Designing a Minibinder for a YggU Family Protein

How does a helical binder grip a surface that mixes nonpolar side chains, flexible arginines and exposed backbone? It must cover the greasy patches while finding partners for the polar groups it takes away from water. Our target is a YggU family protein from Aspergillaceae, and the binder has 80 residues.

Target: MTTPPILRLIPAVSPKSRVASQLPRRYSLQITCNVKPNASNNREGIVNISADRVSVCVAAVPRNGEANAAASRIVAQAFKVPKSDVEVIRGLKSRDKILSIANLEIGSQSEADFIQQAHERLRKALI

Starting binder: MSFEERFEELMRRYREAPPDEKLLDEMYYELQRMARYVQRHPMSPEANRVQELIERLLEVIRRAVPEIERREKEEKKRNQ

The predicted pose of the binder on its target:
């Protein structure tokens, strides 16, 4: 069994009339994360990027809402997107989580080029 | 029909004839189905394969859209 990739770029598609055919404009990015609670405040952030996950440390206690909100904030800061666009979609009560960034526009880039750019943003955010 | 079977049917139709708006609409519909699957089941054993199909279908759509637009532009010129 292959492990999930750490990043997936998924088009936001709605059925449209056949009149206005366009390439998808909006995407979501799923990020496979491990979230470690109870870090000190000055050690919050992305602390490791492995082949299969992004490790995120948060100062919040390991209560469902608090750690999830902190992880979402850290990811939003790394990608320079609104926090409201980032949510935990899997693993709400687990350290192993999937975070999703909605409403991304990739412009004229290929999906692969955007994924490469996303990896670079994660690396730049490493503390 | 499995995601793979539906994808292969769309690719067969793409290879057999120039793409049209009907085929493109069906590709978008299938893209939506696959995208919803991966969003709802990111941890399933099939999610990686479905994501690969999403990526392949996007490549096909990227080629098909300009072709359809070019043909429509050429048809308008001939009708003037």
């Amino acid at each position: 069994m292959t492990t999930p990739p750490i990043l997936r770029l998924i088009p936001a598609v709605s059925p449209k009339s056949r009149v206005a055919s366009q390439l998808p404009r909006r995407y979501s990015l799923q990020i496979t994360c491990n979230v470690k609670p109870n870090a000190s405040n000055n050690r919050e952030g992305i602390v490791n990027i492995s082949a299969d996950r992004v490790s995120v440390c948060v100062a919040a206690v390991p209560r469902n809402g608090e750690a999830n909100a902190a992880a979402s904030r850290i990811v939003a800061q790394a990608f320079k997107v609104p926090k409201s666009d980032v949510e935990v979609i899997r693993g709400l009560k687990s350290r192993d989580k999937i975070l999703s960034i909605a409403n991304l526009e990739i412009g004229s880039q290929s999906e692969a080029d955007f994924i490469q750019q996303a990896h670079e943003r994660l690396r730049k955010a490493l503390i | 029909m499995s995601f793979e079977e539906r994808f292969e049917e769309l690719m067969r139709r793409y290879r057999e004839a120039p793409p049209d708006e009907k085929l493109l609409d069906e590709m978008y519909y299938e893209l939506q189905r696959m995208a919803r699957y991966v969003q709802r089941h990111p941890m399933s054993p099939e999610a990686n394969r479905v994501q690969e199909l999403i990526e392949r279908l996007l490549e096909v759509i990227r080629r098909a859209v300009p072709e359809i637009e070019r043909r429509e532009k050429e048809e308008k010129k001939r009708n003037q």

The binder's second and third helices, with the loop between them, face the target's strand from Arg8 to Pro11, the stretch from Val13 to Pro24, and a patch around Arg90 and Ile98. All structures are computed, and every effect comes from a model's assessment of the interface, with nothing measured. Each design modifies the current lead, initially the starting binder.

Design 1. The model says H41Y, A47K and I54V together greatly weaken the interface. No reliable pose emerges. In the lead, binder His41 has no steady contact, Ala47 grazes target Arg8, and Ile54 rests on target Pro11. Lysine may repel the arginine and valine may fall short of the proline, but these effects cannot be separated.

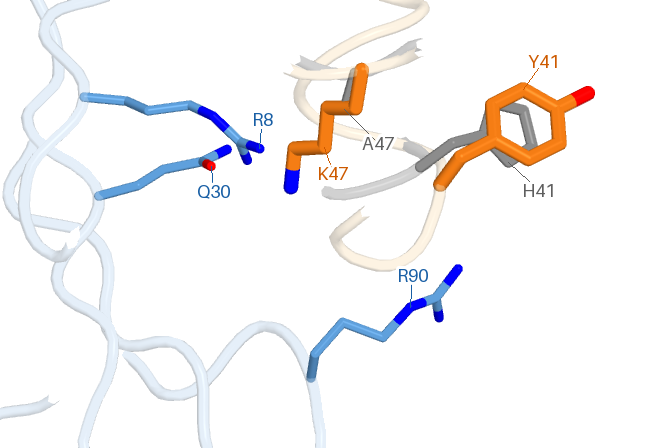
A47K and H41Y overlaid on the lead's pose near target Arg8, Gln30 and Arg90, with old side chains gray, new ones orange and target residues blue. Here and below, any dashes link polar atoms that lie close in one sampled model; only those that persist from model to model count as bonds in the text.

Design 2. With V38L, predicted affinity stays about level, and the lead stands. Leucine in helix 2 keeps valine's packing on target Ile10 and its backbone hydrogen bond to target Gln30, but leaves target Arg8. This position appears to accept either aliphatic shape.

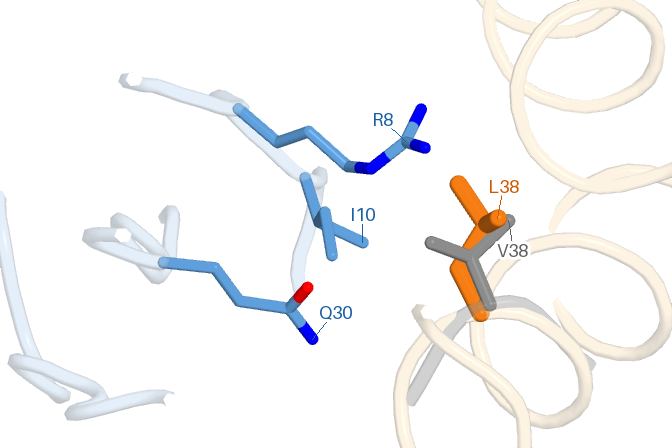
V38L beside target Arg8, Ile10 and Gln30.

Design 3. The interaction made by the E21Q, D25R, P42K variant is predicted to lose much of its strength. Its placement is uncertain. Binder Asp25 had formed a salt bridge with target Arg18, so reversing its charge is a plausible cause. However, binder Glu21 also bonded to target Ser21, and Pro42 lay against target Arg90 and Ile98.

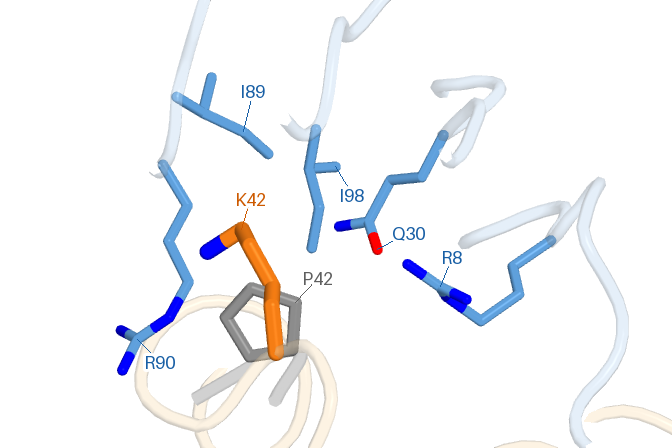
P42K among target Arg8, Arg90 and Ile98.

Design 4. The model says N48I weakens binding sharply. Binder Asn48, in helix 3, hydrogen bonds to target Arg8 and the backbone of target Thr3. Isoleucine offers only packing on target Pro4, and the backbone bond from binder Pro42 to Arg8 also disappears. A nonpolar contact seems a poor exchange for this polar network.

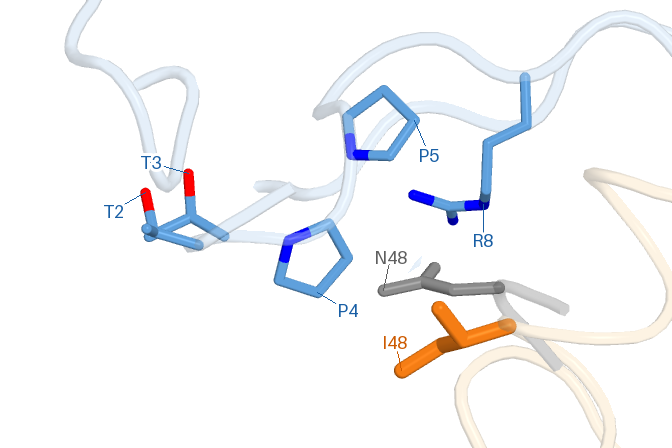
N48I near target Thr3, Pro4 and Arg8.

Design 5. For L58A, predicted affinity falls far below the lead's. The model cannot settle on a pose. Binder Leu58 reaches from helix 3 to target Pro11, Pro24 and Glu111, and a lone methyl group probably leaves that space unfilled.

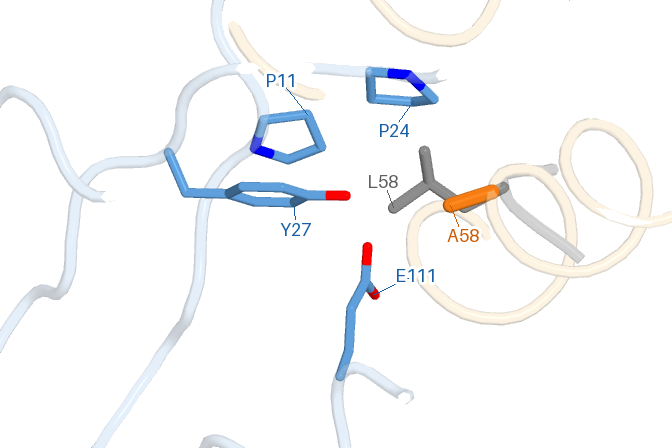
L58A facing target Pro11, Pro24 and Glu111.

Design 6. The L31K, A35G, Q51M variant makes a much weaker predicted interaction, with no dependable pose. Lysine puts charge where binder Leu31 covered target Pro11 and Val13, and glycine may loosen helix 2. Methionine cannot reproduce the hydrogen bond from binder Gln51 to the backbone of target Leu9. Any of these could contribute.

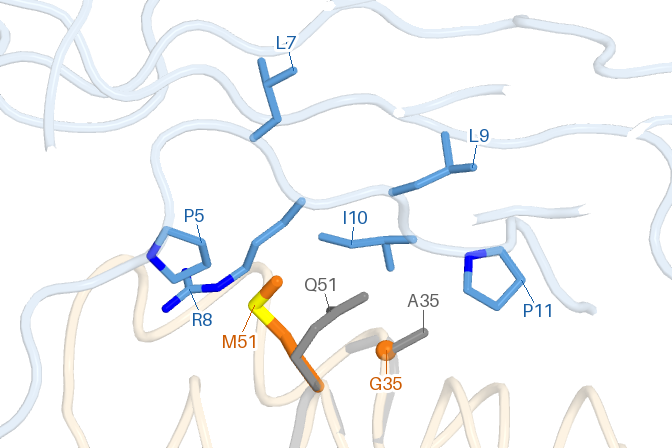
Q51M and A35G overlaid on the lead's pose along target Arg8 to Pro11.

Design 7. The model says Q39D, N48L and V65F severely weaken the interface, leaving the pose unresolved. Leucine removes the polar group at binder position 48, echoing design 4. Aspartate also brings charge next to target Ile10, while phenylalanine adds bulk where valine just brushed target Ser21 and Leu23.

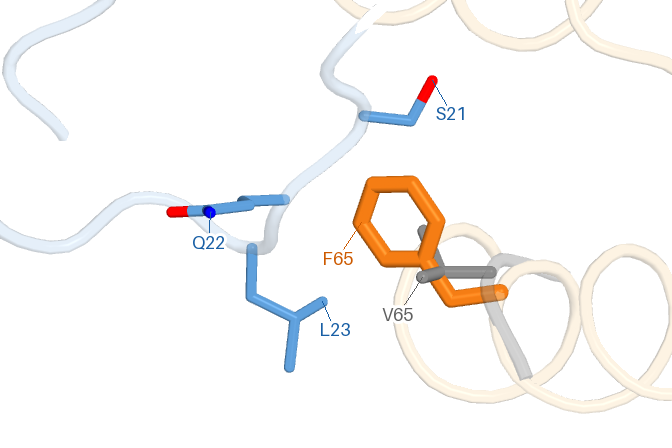
V65F overlaid on the lead's pose beside target Ser21, Gln22 and Leu23.

Design 8. With Y28W, M43Y and E69L, predicted affinity improves, and this becomes the current lead. Tryptophan in helix 2 retains tyrosine's packing on target Val13 and Pro24, adds Leu23, and shifts the hydrogen bond from the backbone of target Gln22 to that of Ser14. Binder Tyr43 extends beyond target Ile98 to Met1, Pro4 and Arg90, while Leu69 has no steady partner. The broader aromatic surfaces may explain the gain, though neither is tested alone.

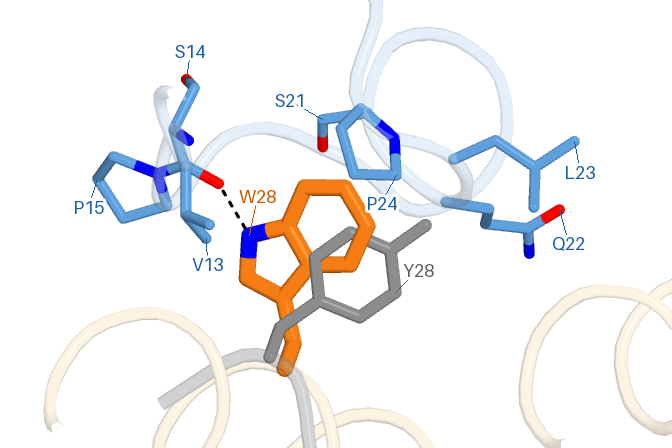
Y28W among target Val13, Ser14, Leu23 and Pro24.

Design 9. The interaction made by the L31I, P45I, Q51K variant is computed to be far weaker. No convincing pose is found. Isoleucine changes the shape presented to target Pro11 and Val13, and lysine replaces a glutamine lying against target Arg8. Binder Pro45 had only grazed target Thr2.

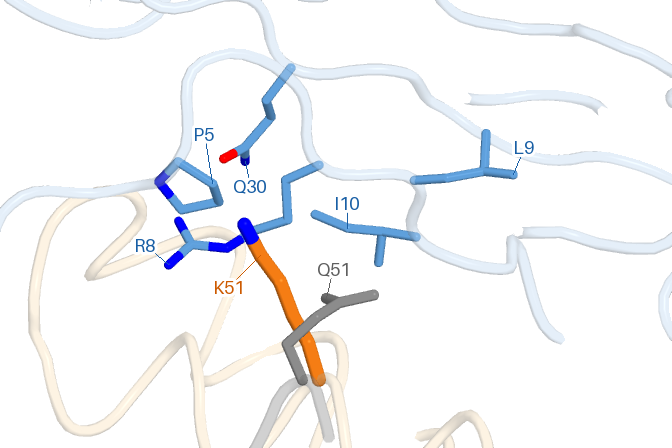
Q51K overlaid on the lead's pose near target Arg8, Leu9 and Ile10.

Design 10. The model says Q32S, P42A and L58T weaken the interface greatly. The binder shifts position. Its Ser32 still touches target Val13, but Ala42 loses proline's contacts with target Arg8 and Arg90, and Thr58 holds only target Pro24. The result fits the need for bulk at position 58 suggested by design 5.

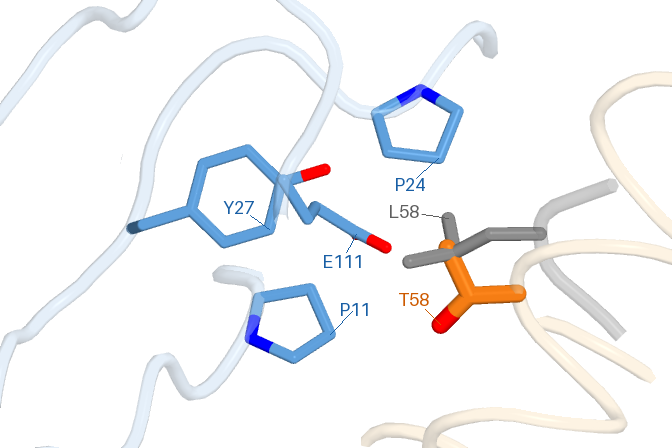
L58T near target Pro11, Pro24 and Glu111.

Design 11. For L24R, L31T and I61V, predicted affinity is much diminished. Binder positions 24 and 61 have little target contact before or after. Thr31, however, scarcely reaches target Pro11 and loses Val13, as binder Trp28 also loses Val13. Poorer coverage of this nonpolar patch is a likely contributor.

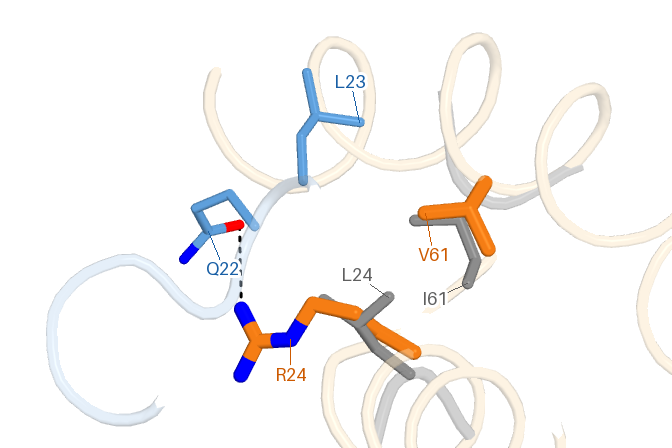
L24R and I61V near target Gln22 and Leu23.

Design 12. The K73E variant keeps about the same predicted strength, and the lead is unchanged. Neither side chain, late in helix 3, steadily contacts the target, which probably explains why charge reversal matters so little.

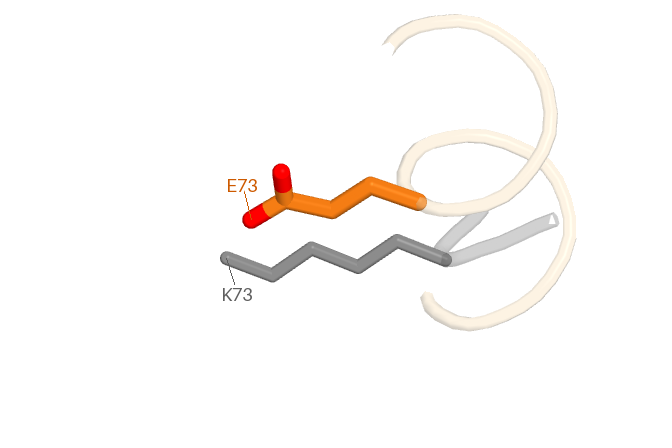
K73E, with no target residue near enough to draw.

Design 13. The model says N48E weakens binding greatly. Glutamate forms a salt bridge with target Arg8 and packs on target Pro5, but gives up asparagine's bond to the Thr3 backbone. The contacts do not readily explain so large a loss, although the longer side chain may fit poorly.

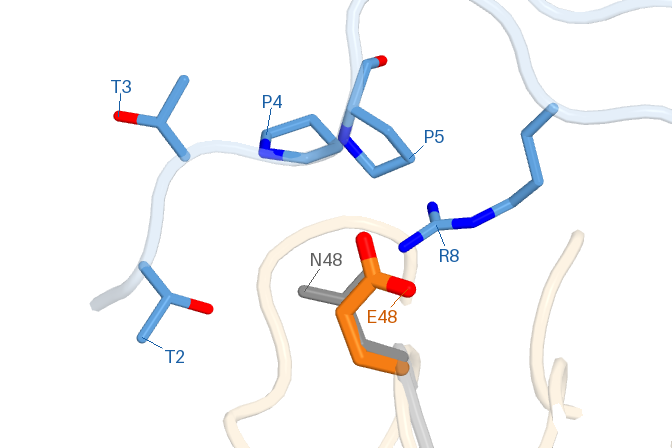
N48E near target Thr3, Pro5 and Arg8.

Design 14. With Q51K alone, predicted affinity drops steeply and the pose becomes unreliable. This mutation could therefore account for design 9 by itself. Glutamine packs on target Arg8 while bonding to the Leu9 backbone, whereas lysine probably disrupts that arrangement and brings like charges together.

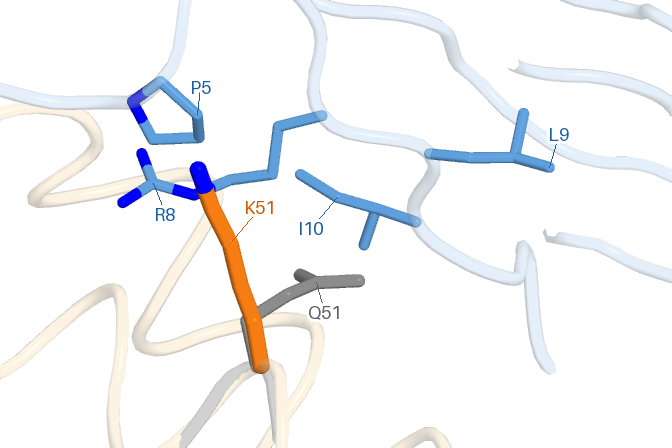
Q51K overlaid on the lead's pose beside target Arg8 and Leu9.

Design 15. The L31V, Q39K, Y43K variant loses much of its predicted strength and has no trustworthy pose. Valine shortens the side chain covering target Pro11 and Val13. The lysines replace residues that packed on target Ile10 and on the patch around Arg90, where added positive charge may be unwelcome.

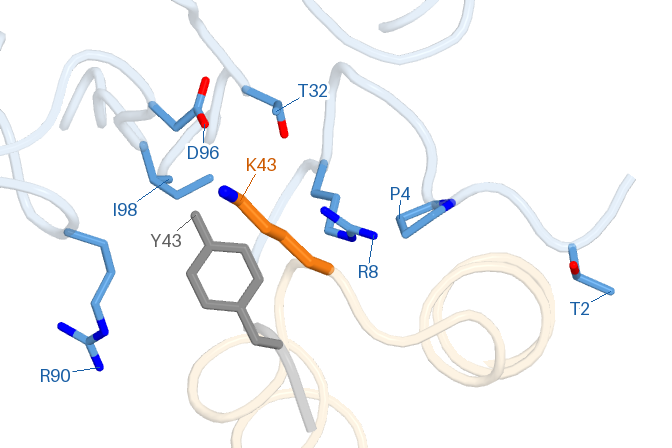
Y43K near target Pro4, Arg8, Arg90 and Ile98.

Design 16. The model says Q39H leaves the interface about as strong, so the lead stands. Glutamine in helix 2 packed on target Ile10 and bonded to target Ser28, while histidine leans on target Ile89 instead. The exchange appears roughly even.

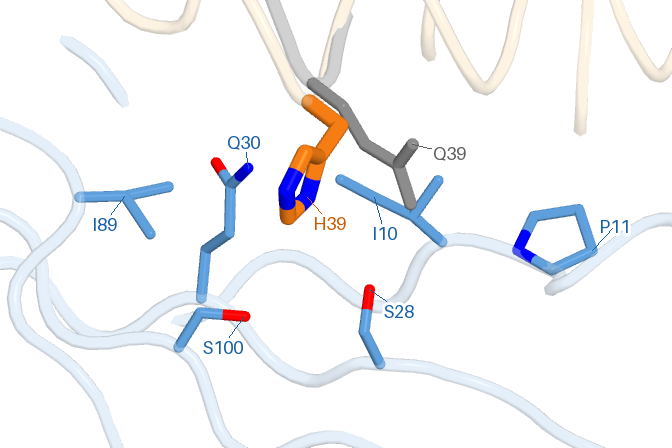
Q39H among target Ile10, Ser28 and Ile89.

Design 17. With Q32H, predicted affinity rises, giving a new current lead. In the previous lead, binder Gln32 only packed on target Val13. Histidine adds a hydrogen bond to that residue's backbone and contact with target Pro15, both of which glutamine made in the starting design. Binder Tyr29 also reaches Pro15. The rigid, polar ring may hold these interactions more securely.

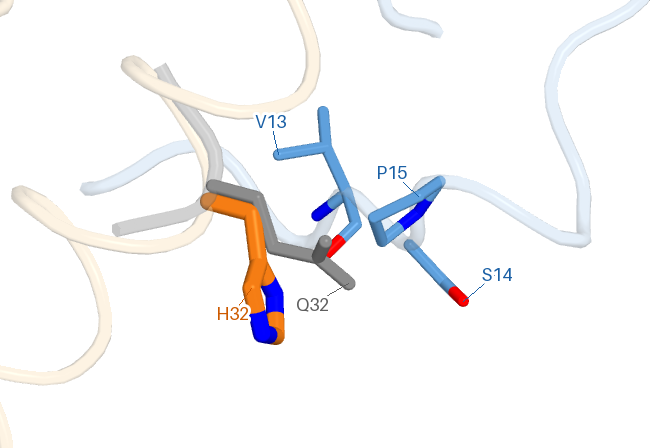
Q32H beside target Val13, Ser14 and Pro15.

Design 18. The interaction made by the Q39I, Y43M, P66I variant gains predicted strength, and it takes over as lead. Binder Ile39 gives up the bond to target Ser28 but offers Ile10 a nonpolar partner. The restored Met43 packs on target Arg90, Lys97 and Ile98, leaving Pro4. Binder Ile66 makes no steady contact, though removing proline could steady helix 3. The credit is shared.

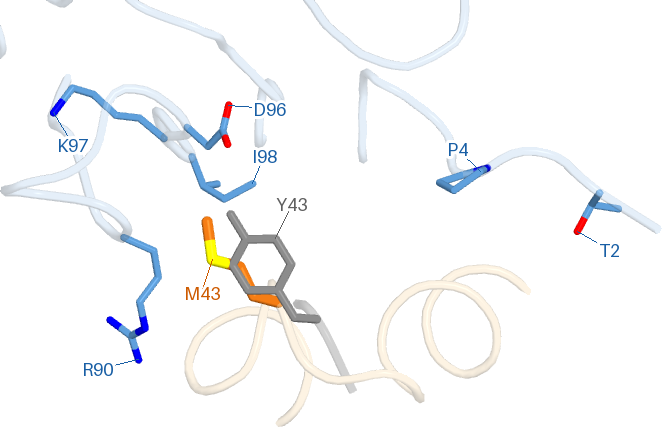
Y43M near target Arg90, Lys97 and Ile98.

Design 19. The model says N48D leaves binding essentially intact, and the lead keeps asparagine. Aspartate preserves packing on target Pro4 and Pro5 and turns the hydrogen bond to Arg8 into a salt bridge. Set beside design 13, which had an earlier parent, this suggests that length matters more here than negative charge.

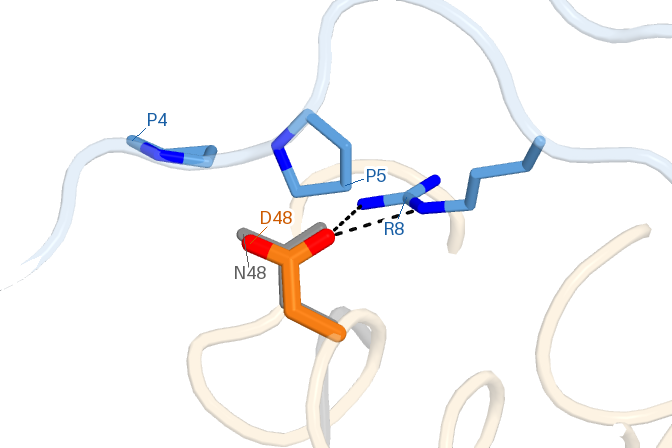
N48D beside target Pro4, Pro5 and Arg8.

Design 18 is the best overall, carrying Y28W, Q32H, Q39I, P66I and E69L. Its modelled interface is confident, and its predicted binding is far stronger than the starting binder's.

Final binder: MSFEERFEELMRRYREAPPDEKLLDEMWYELHRMARYVIRHPMSPEANRVQELIERLLEVIRRAVIEILRREKEEKKRNQ

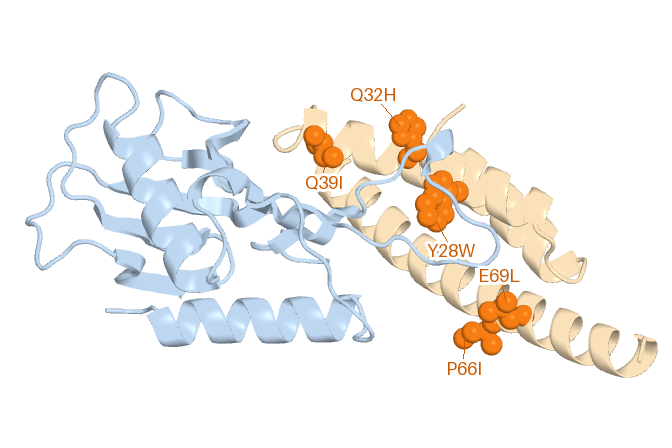
The final complex, with the target pale blue, the binder pale orange and side chains that differ from the start as orange spheres.

What does this target want? The predictions favor nonpolar coverage of its Pro11, Val13 and Pro24, supplied by binder Leu58, Leu31 and Trp28, with His32 bonding to the Val13 backbone. Near target Arg8, they favor a short polar residue at binder position 48, asparagine or aspartate, and glutamine at 51. Binder positions 38, 39 and 43 allow more variety, with valine, isoleucine and methionine in the best design. Its Glu21 and Asp25 pair with target Arg18, and its Pro42 rests on target Arg90 and Ile98, although these three, like 28 and 31, are only changed in combination.

The clearest predicted penalties come from shrinking binder Leu58, placing lysine at 51, and putting isoleucine or glutamate at 48. Every combination that replaces Leu31 also fares badly, so the predictions favor keeping it.